The starting design was a 92-residue helical minibinder set against a DUF1643 domain-containing protein from Acidithiobacillus. Every structure here was computed rather than measured, as was every verdict on whether a mutation strengthened, weakened or preserved binding.

Target sequence: MRIGRTVQHAPAVDIDGIQADFSPCHTWRYGLSLPFRERRGPMITVFLKNPSSASASAADKTVRTASEYVWRNFPESGGVHILNLYALRGTDSQEVGQALREKGDTYVIGPENDAVIQQTLAGSAAVIIAWGGHAGIPATPYAERVRSCLEMLADSRLPVWRNGRKGSENYPFHACYWAYQDDLVAVS

Starting binder: SEGRPATREDVEVLERLAAEFAARAAAARSVESLESLKREALSALDAHFAEVLRASAGPRNRRSRKEFFRTYLRIFGGVQEIFEAELRRLLQ

This is the structural model for those sequences.
């Protein structure tokens, strides 16, 4: 079964307030902003690997899990920003890995992704990193991209968290596997 | 390392920072200076929060860290609201 199918956004998300930041050609999705219903407060960024099928009108499993986790655990938060290591839309990391080999790092990252990351972080109160291991993406370029994003996070001076459960040795536990009672641990 | 739990004194630092920046925001005379001040304010809250997280590292302080994180979010959000109100004042 394809993982790229859509699901409804979490009930707590204010659908009418969702903002999706796509390139004009829709090849890249740089971000999603998911405000909560009837909550005001700071936004928390969840930093993922690559976009799948989520949009303003529908979620995917990972986006739904991330927004529900924040809703349940942090009633002071007004919503979630979704960012990605790679902005190239795809059904899985295998497609991103193939595109990386054929067209290079800049293509899969997306030309505006770093700027959108920095702008979004400037409006965030905290970050939860949840991009998982490299999977179908070549290990060396993946490690380089993660290092680059960790440098942007360090420059932002925001609190950075990850799921406390152990994932791949050097990478944070992917958000699609989160349980709502999981604890966070500080990265920085 | 076990570290120390987050404390009421840690919260009081956040509250003092918020009050000081609120006073400075009320005195701001331009949108540009207000926006610069807002970045400074939120950065100061983040810096103190990061310091408390480092000091409270360790599994025995997990509950106090989560409670401090929630308090931090509340104060951060309050500062954002103060700056939104002052922006509206300047744009009148």
């Amino acid at each position: 079964m394809r993982i790229g199918r859509t699901v409804q956004h979490a009930p707590a998300v204010d659908i009418d307030g969702i903002q999706a930041d796509f390139s004009p050609c829709h090849t890249w999705r740089y971000g999603l902003s998911l405000p909560f219903r009837e909550r005001r407060g700071p936004m928390i960024t969840v930093f993922l690997k690559n976009p799948s099928s989520a949009s303003a009108s529908a979620a995917d499993k990972t986006v739904r899990t991330a927004s529900e986790y924040v809703w349940r655990n942090f009633p002071e938060s007004g919503g979630v920003h979704i960012l990605n290591l790679y902005a190239l839309r795809g059904t899985d990391s295998q497609e991103v890995g193939q595109a990386l080999r054929e067209k290079g790092d800049t293509y899969v990252i997306g030309p505006e992704n770093d700027a959108v990351i920095q702008q979004t972080l400037a409006g965030s109160a905290a970050v939860i990193i949840a991009w998982g291991g490299h999977a179908g993406i070549p290990a060396t370029p993946y490690a380089e991209r993660v290092r680059s994003c960790l440098e942007m996070l360090a420059d932002s001076r925001l609190p950075v968290w990850r799921n406390g459960r152990k994932g791949s040795e050097n990478y944070p536990f992917h958000a699609c596997y989160w349980a709502y009672q999981d604890d966070l641990v500080a990265v920085s | 390392s076990e570290g120390r739990p987050a404390t009421r004194e840690d919260v009081e630092v956040l509250e003092r920072l918020a009050a000081e920046f609120a006073a400075r925001a009320a005195a701001a005379r331009s949108v540009e200076s207000l926006e610069s001040l807002k970045r400074e304010a939120l950065s100061a809250l983040d810096a103190h929060f990061a310091e408390v997280l480092r000091a409270s590292a360790g599994p025995r302080n997990r509950r106090s860290r989560k409670e401090f994180f929630r308090t931090y979010l509340r104060i951060f959000g309050g500062v954002q609201e103060i700056f939104e109100a002052e922006l509206r004042r300047l744009l009148q």

The binder sat on the target through its second and third helices. From helix 2, D46, F49 and L53 covered the target's P159, W161 and A186. Helix 3 laid F69, Y72, L73 and F76 across a mostly nonpolar surface of strands and loops. Around these, the binder's R62, R70 and E81 formed salt bridges with the target's D183, E76 and R40, respectively.

## Mutant 1: Q80F

The binder's Q80, on helix 3, only grazed the target's P42 and G123. With Q80F, the binder appeared in the prediction to bind far less tightly. No reliable bound arrangement emerged, and the glutamine's slight contacts did not explain so large a loss.

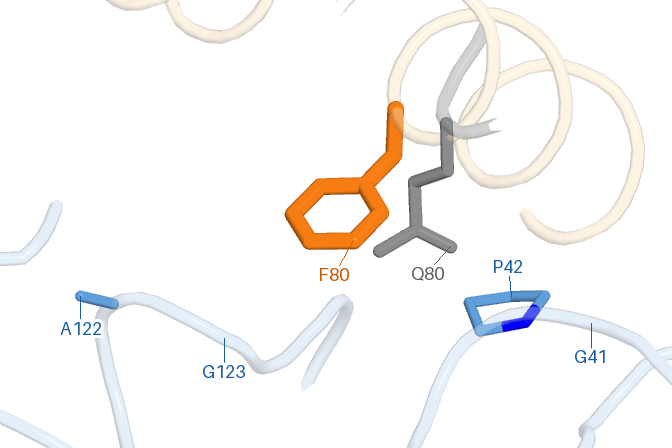
Q80F near target G41, P42, A122 and G123, with the old side chain gray, the new one orange and target residues blue. In every panel, a dashed line is a polar contact in that particular model; the discussion ignores those that don't recur across predictions.

## Mutant 2: Q80K

Q80K put a positive charge at the same spot beside target P42. Predicted binding strength for this variant was far lower than for the running best, still the starting design. The binder could not be placed with confidence, so the role of the charge stayed unclear.

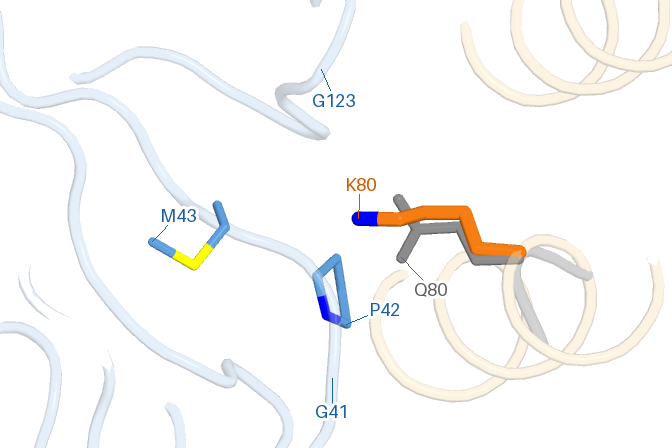
Q80K laid onto the earlier design's pose, with target G41, P42, M43 and G123.

## Mutant 3: Q80L

Q80L swapped that lightly touching glutamine for a nonpolar side chain of similar size. The likely effect, as modelled, was much weaker binding. Leucine can pack well against proline, but there was no trustworthy complex in which to check.

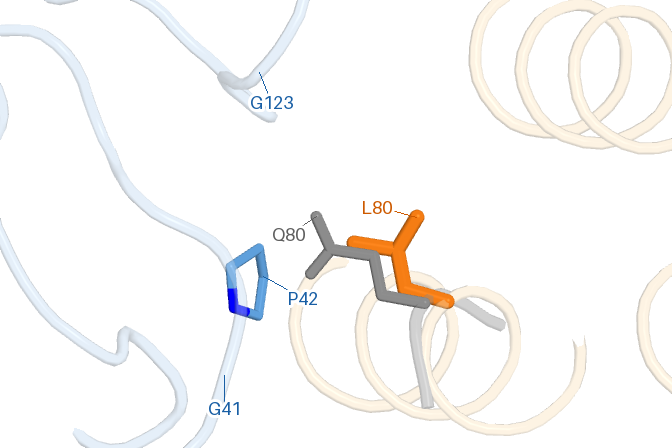
Q80L beside target G41, P42 and G123.

## Mutant 4: Q80E

Q80E kept the glutamine's shape near target P42 and G123 while adding a negative charge. The model expected binding to fall sharply. Again it settled on no clear pose. Such different side chains faring alike suggested that the starting interface was easily upset.

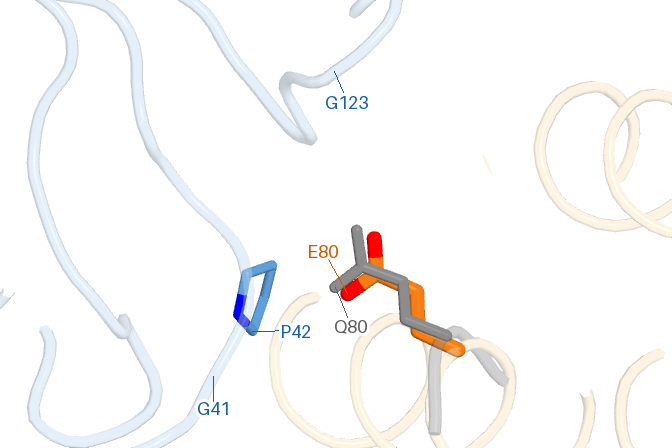
Q80E beside target G41, P42 and G123.

## Mutant 5: L53Y

The binder's L53, on helix 2, rested against the target's strand residues W161 and A186. The takeaway for L53Y was that predicted binding deteriorated badly. No convincing complex formed, perhaps because the longer, rigid tyrosine did not fit where leucine had.

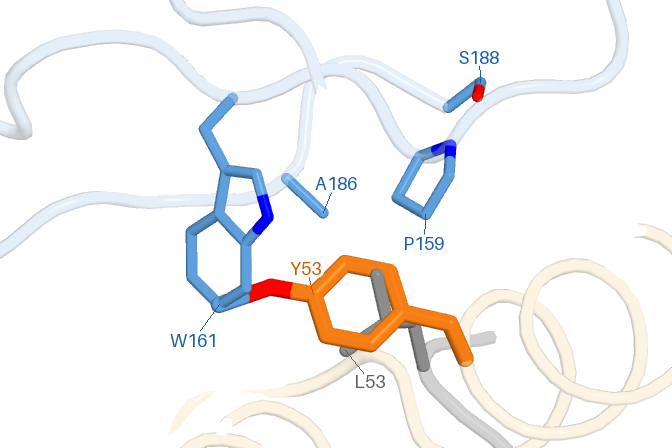
L53Y with target P159, W161, A186 and S188.

## Mutant 6: R70M

On helix 3, the binder's R70 lay along the target's P75 and E76 and paired with the latter's charge. With R70M in place, the binder was predicted to underperform the running best by a wide margin. Its placement became uncertain. Methionine is long but uncharged, so the missing salt bridge was a plausible cause.

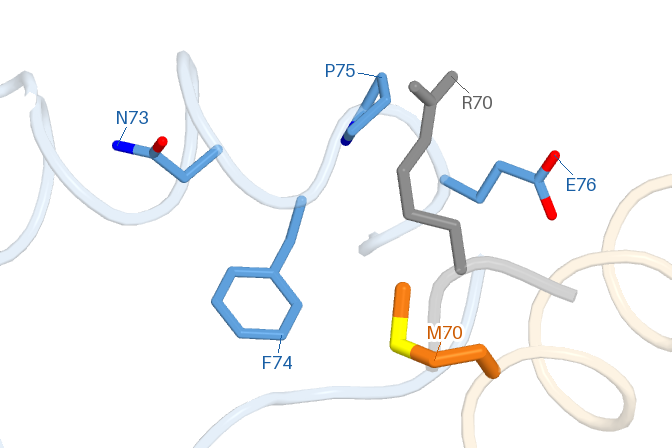
R70M with target N73, F74, P75 and E76.

## Mutant 7: E81D

E81D shortened the helix 3 acid that paired with the target's R40. In the prediction, the binder appeared to bind about as tightly as before. D81 kept the salt bridge, and the binder's R70 added a contact with target F74. Charge seemed to matter more than reach here, and the mutation was not carried forward.

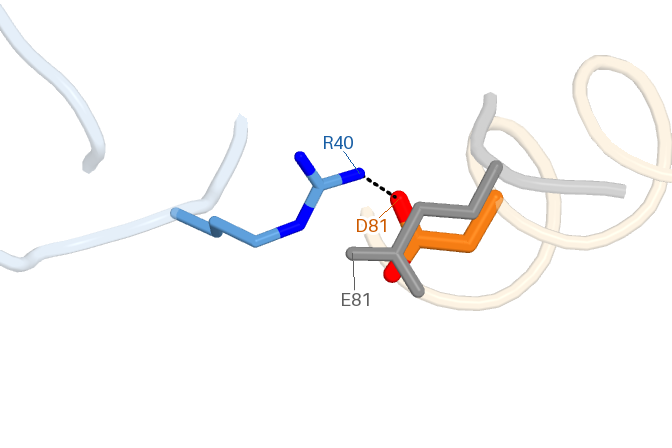
E81D opposite target R40.

## Mutant 8: F49A

F49A removed a helix 2 ring that pressed against the target's P159 and W161. Computed binding strength was far higher than for the running best, and this mutant took its place.

A49 only brushed P159, but the binder's R65 now lay against target W161 and hydrogen-bonded to the backbone of target L184. The phenylalanine had probably been in the way, keeping helix 3 from settling around W161. A residue can make good-looking contacts and still cost its neighbours better ones.

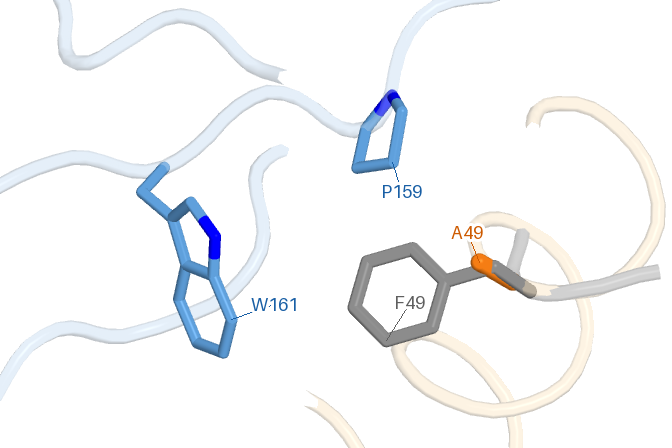
F49A with target P159 and W161.

## Mutant 9: S43D

In the F49A design, the binder's S43 on helix 2 hydrogen-bonded to the target's R157. The expected effect of S43D was much weaker binding. No dependable pose remained. An acid beside arginine looks attractive on paper, and the contacts did not explain the result.

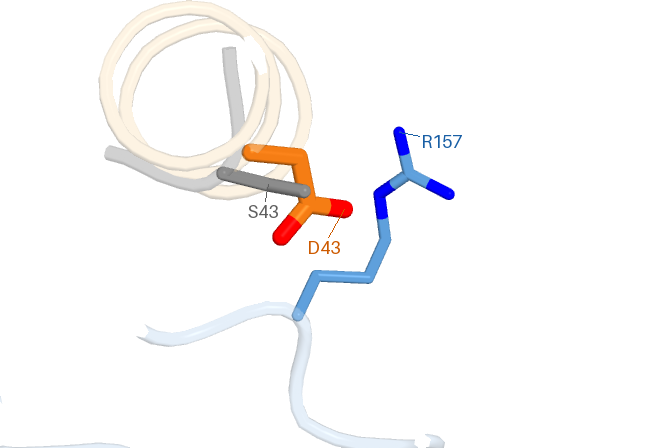
S43D next to target R157.

## Mutant 10: Q80L with F49A

Q80L was tried again, now in a binder whose Q80 skimmed the target's G41, P42 and G123. The model expected binding to hold. L80 nestled against P42, while the binder's D46 lost contact with target P159. The contrast with the earlier Q80L mutant suggested that F49A had made the interface more tolerant. The running best kept its glutamine.

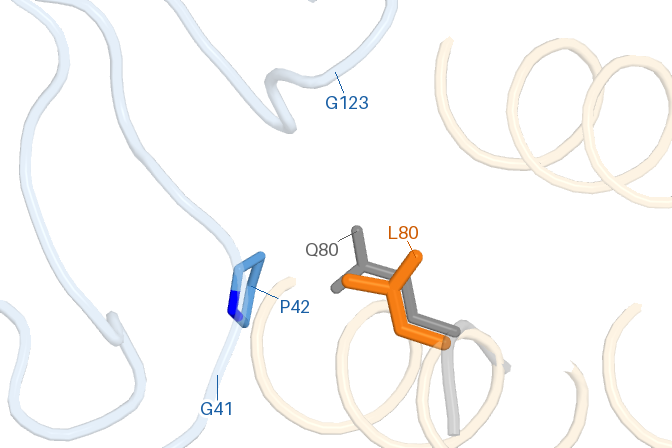
Q80L in the F49A design, with target G41, P42 and G123.

## Mutant 11: L73A

The binder's L73, on helix 3, touched the target's P42, I44, F74 and E76. For L73A, the computed takeaway was a severe loss of binding. The binder no longer had a well-defined position, probably because alanine left a hole in the middle of the nonpolar interface.

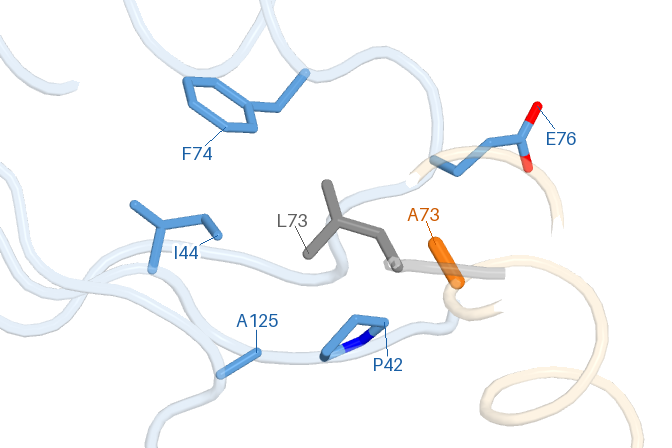
L73A among target P42, I44, F74, E76 and A125.

## Mutant 12: F69W

One turn away, the binder's F69 fitted among the target's F74, A126 and W161. With F69W in place, the binder fell far short of the running best in predicted binding. No credible complex was found. The site seemingly had room for a phenyl ring but not the larger indole.

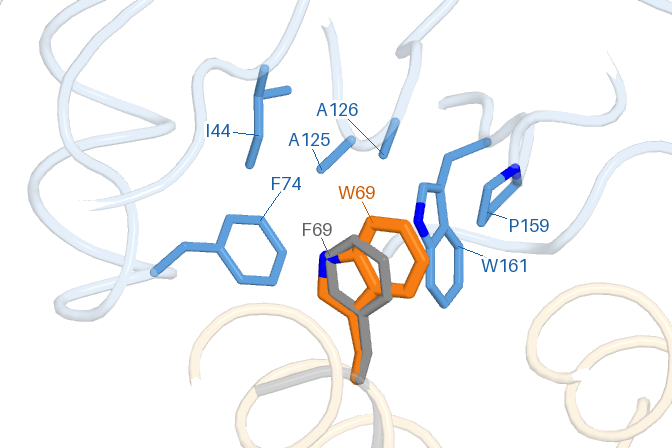
F69W laid onto the earlier design's pose, with target I44, F74, A125, A126, P159 and W161.

## Mutant 13: R65Q

The binder's R65, on helix 3, leaned on target W161 and hydrogen-bonded to the backbone of target L184. With R65Q, the modelled binder appeared to bind far more tightly. It became the running best, carrying both F49A and R65Q.

Q65 stayed against W161 without the hydrogen bond, and the binder's D46 lost its contact with target P159, so the contacts alone did not explain the gain. Possibly a shorter, neutral side chain was easier to accommodate there, since shielding a charge from water is costly.

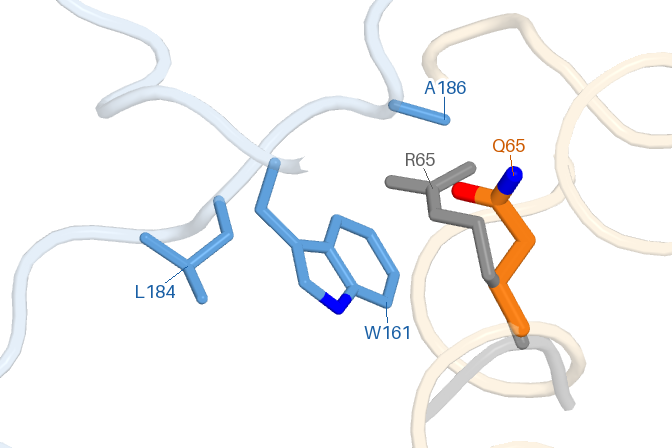
R65Q with target W161, L184 and A186.

## Mutant 14: L53V

L53V trimmed the helix 2 leucine, which now rested only on target W161. Predicted binding strength was about level with the running best, so the mutation was not kept. V53 touched both W161 and A186, and the binder's A47 and R74 picked up target R157 and E76. Meanwhile, binder K66, R70 and L73 lost contacts with target N73, F74 and I44, respectively. The gains and losses may have cancelled.

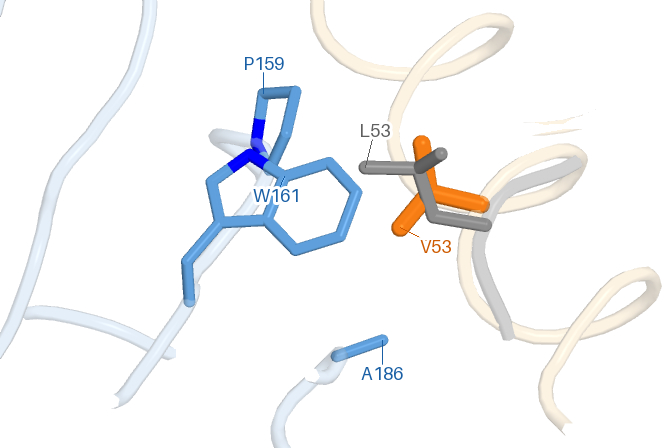
L53V with target P159, W161 and A186.

## Mutant 15: Y72A

The binder's Y72, on helix 3, lay against the target's A125 and P159 and hydrogen-bonded to the A125 backbone. The predicted effect of Y72A was far weaker binding. The pose became unreliable, presumably because alanine supplied neither the ring nor the hydroxyl, though this mutant could not separate their contributions.

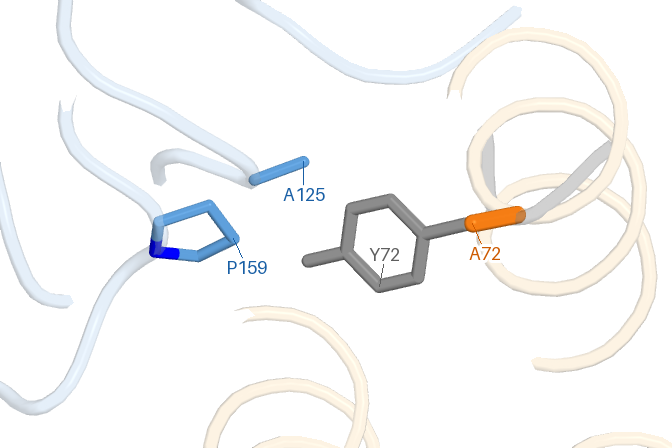
Y72A laid onto the earlier design's pose, with target A125 and P159.

## Mutant 16: R74D

R74D reversed the charge of a helix 3 residue that just reached the target's E76. The model expected binding to fall steeply. D74 sat against E76, and repulsion between the two acids was the likely reason. The binder's A47 gained contact with target R157, but its K66 lost the hydrogen bond to target N73, and its R70 came off target F74.

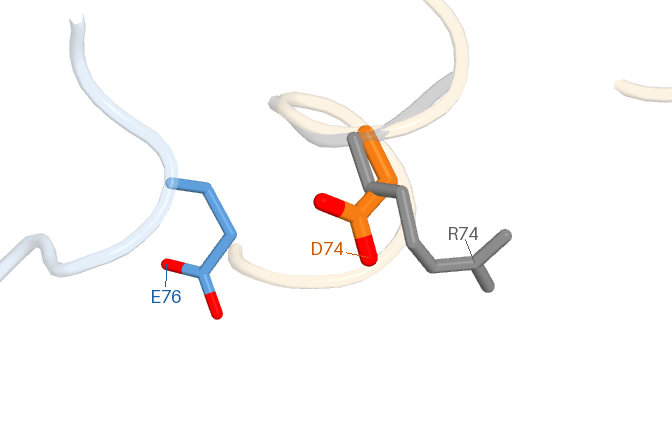
R74D beside target E76.

## The best design and what this target wants

The best design overall carried F49A and R65Q, and was predicted to bind far better than the start, with a confidently modelled interface.

Final binder: SEGRPATREDVEVLERLAAEFAARAAAARSVESLESLKREALSALDAHAAEVLRASAGPRNRRSQKEFFRTYLRIFGGVQEIFEAELRRLLQ

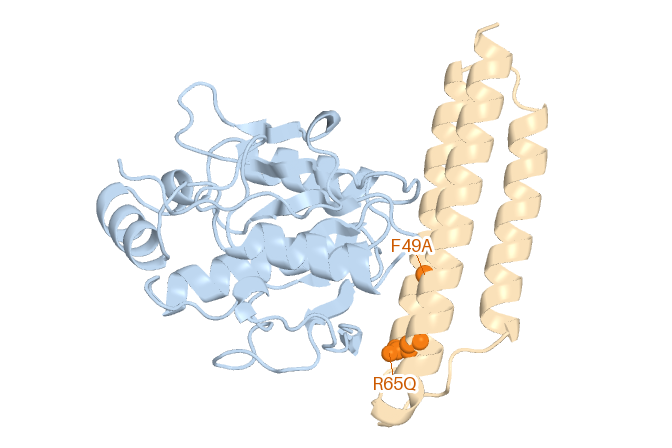
The whole final complex, with the target pale blue, the binder pale orange and the F49A and R65Q side chains as orange spheres.

The predictions favored a closely fitted hydrophobic face on binder helix 3: F69 among target F74, A126, P159 and W161, L73 over P42 and I44, and Y72 bonded to the A125 backbone. The binder's F76 extended this face but was never varied. Near target W161 they favored modest side chains on the binder, with alanine at 49, neutral glutamine at 65, and leucine or valine at 53.

At the rim, they favored keeping binder R70 and R74 near target E76, and accepted either acid at binder position 81 opposite R40. The binder's R62 and K66 made untested polar contacts with target D183 and N73.

On the binder, the predictions argued against larger rings at 53 or 69, alanine at 72 or 73, methionine at 70, and aspartate at 43 or 74. Replacing Q80 never helped, and its tolerance for leucine depended on the rest of the interface.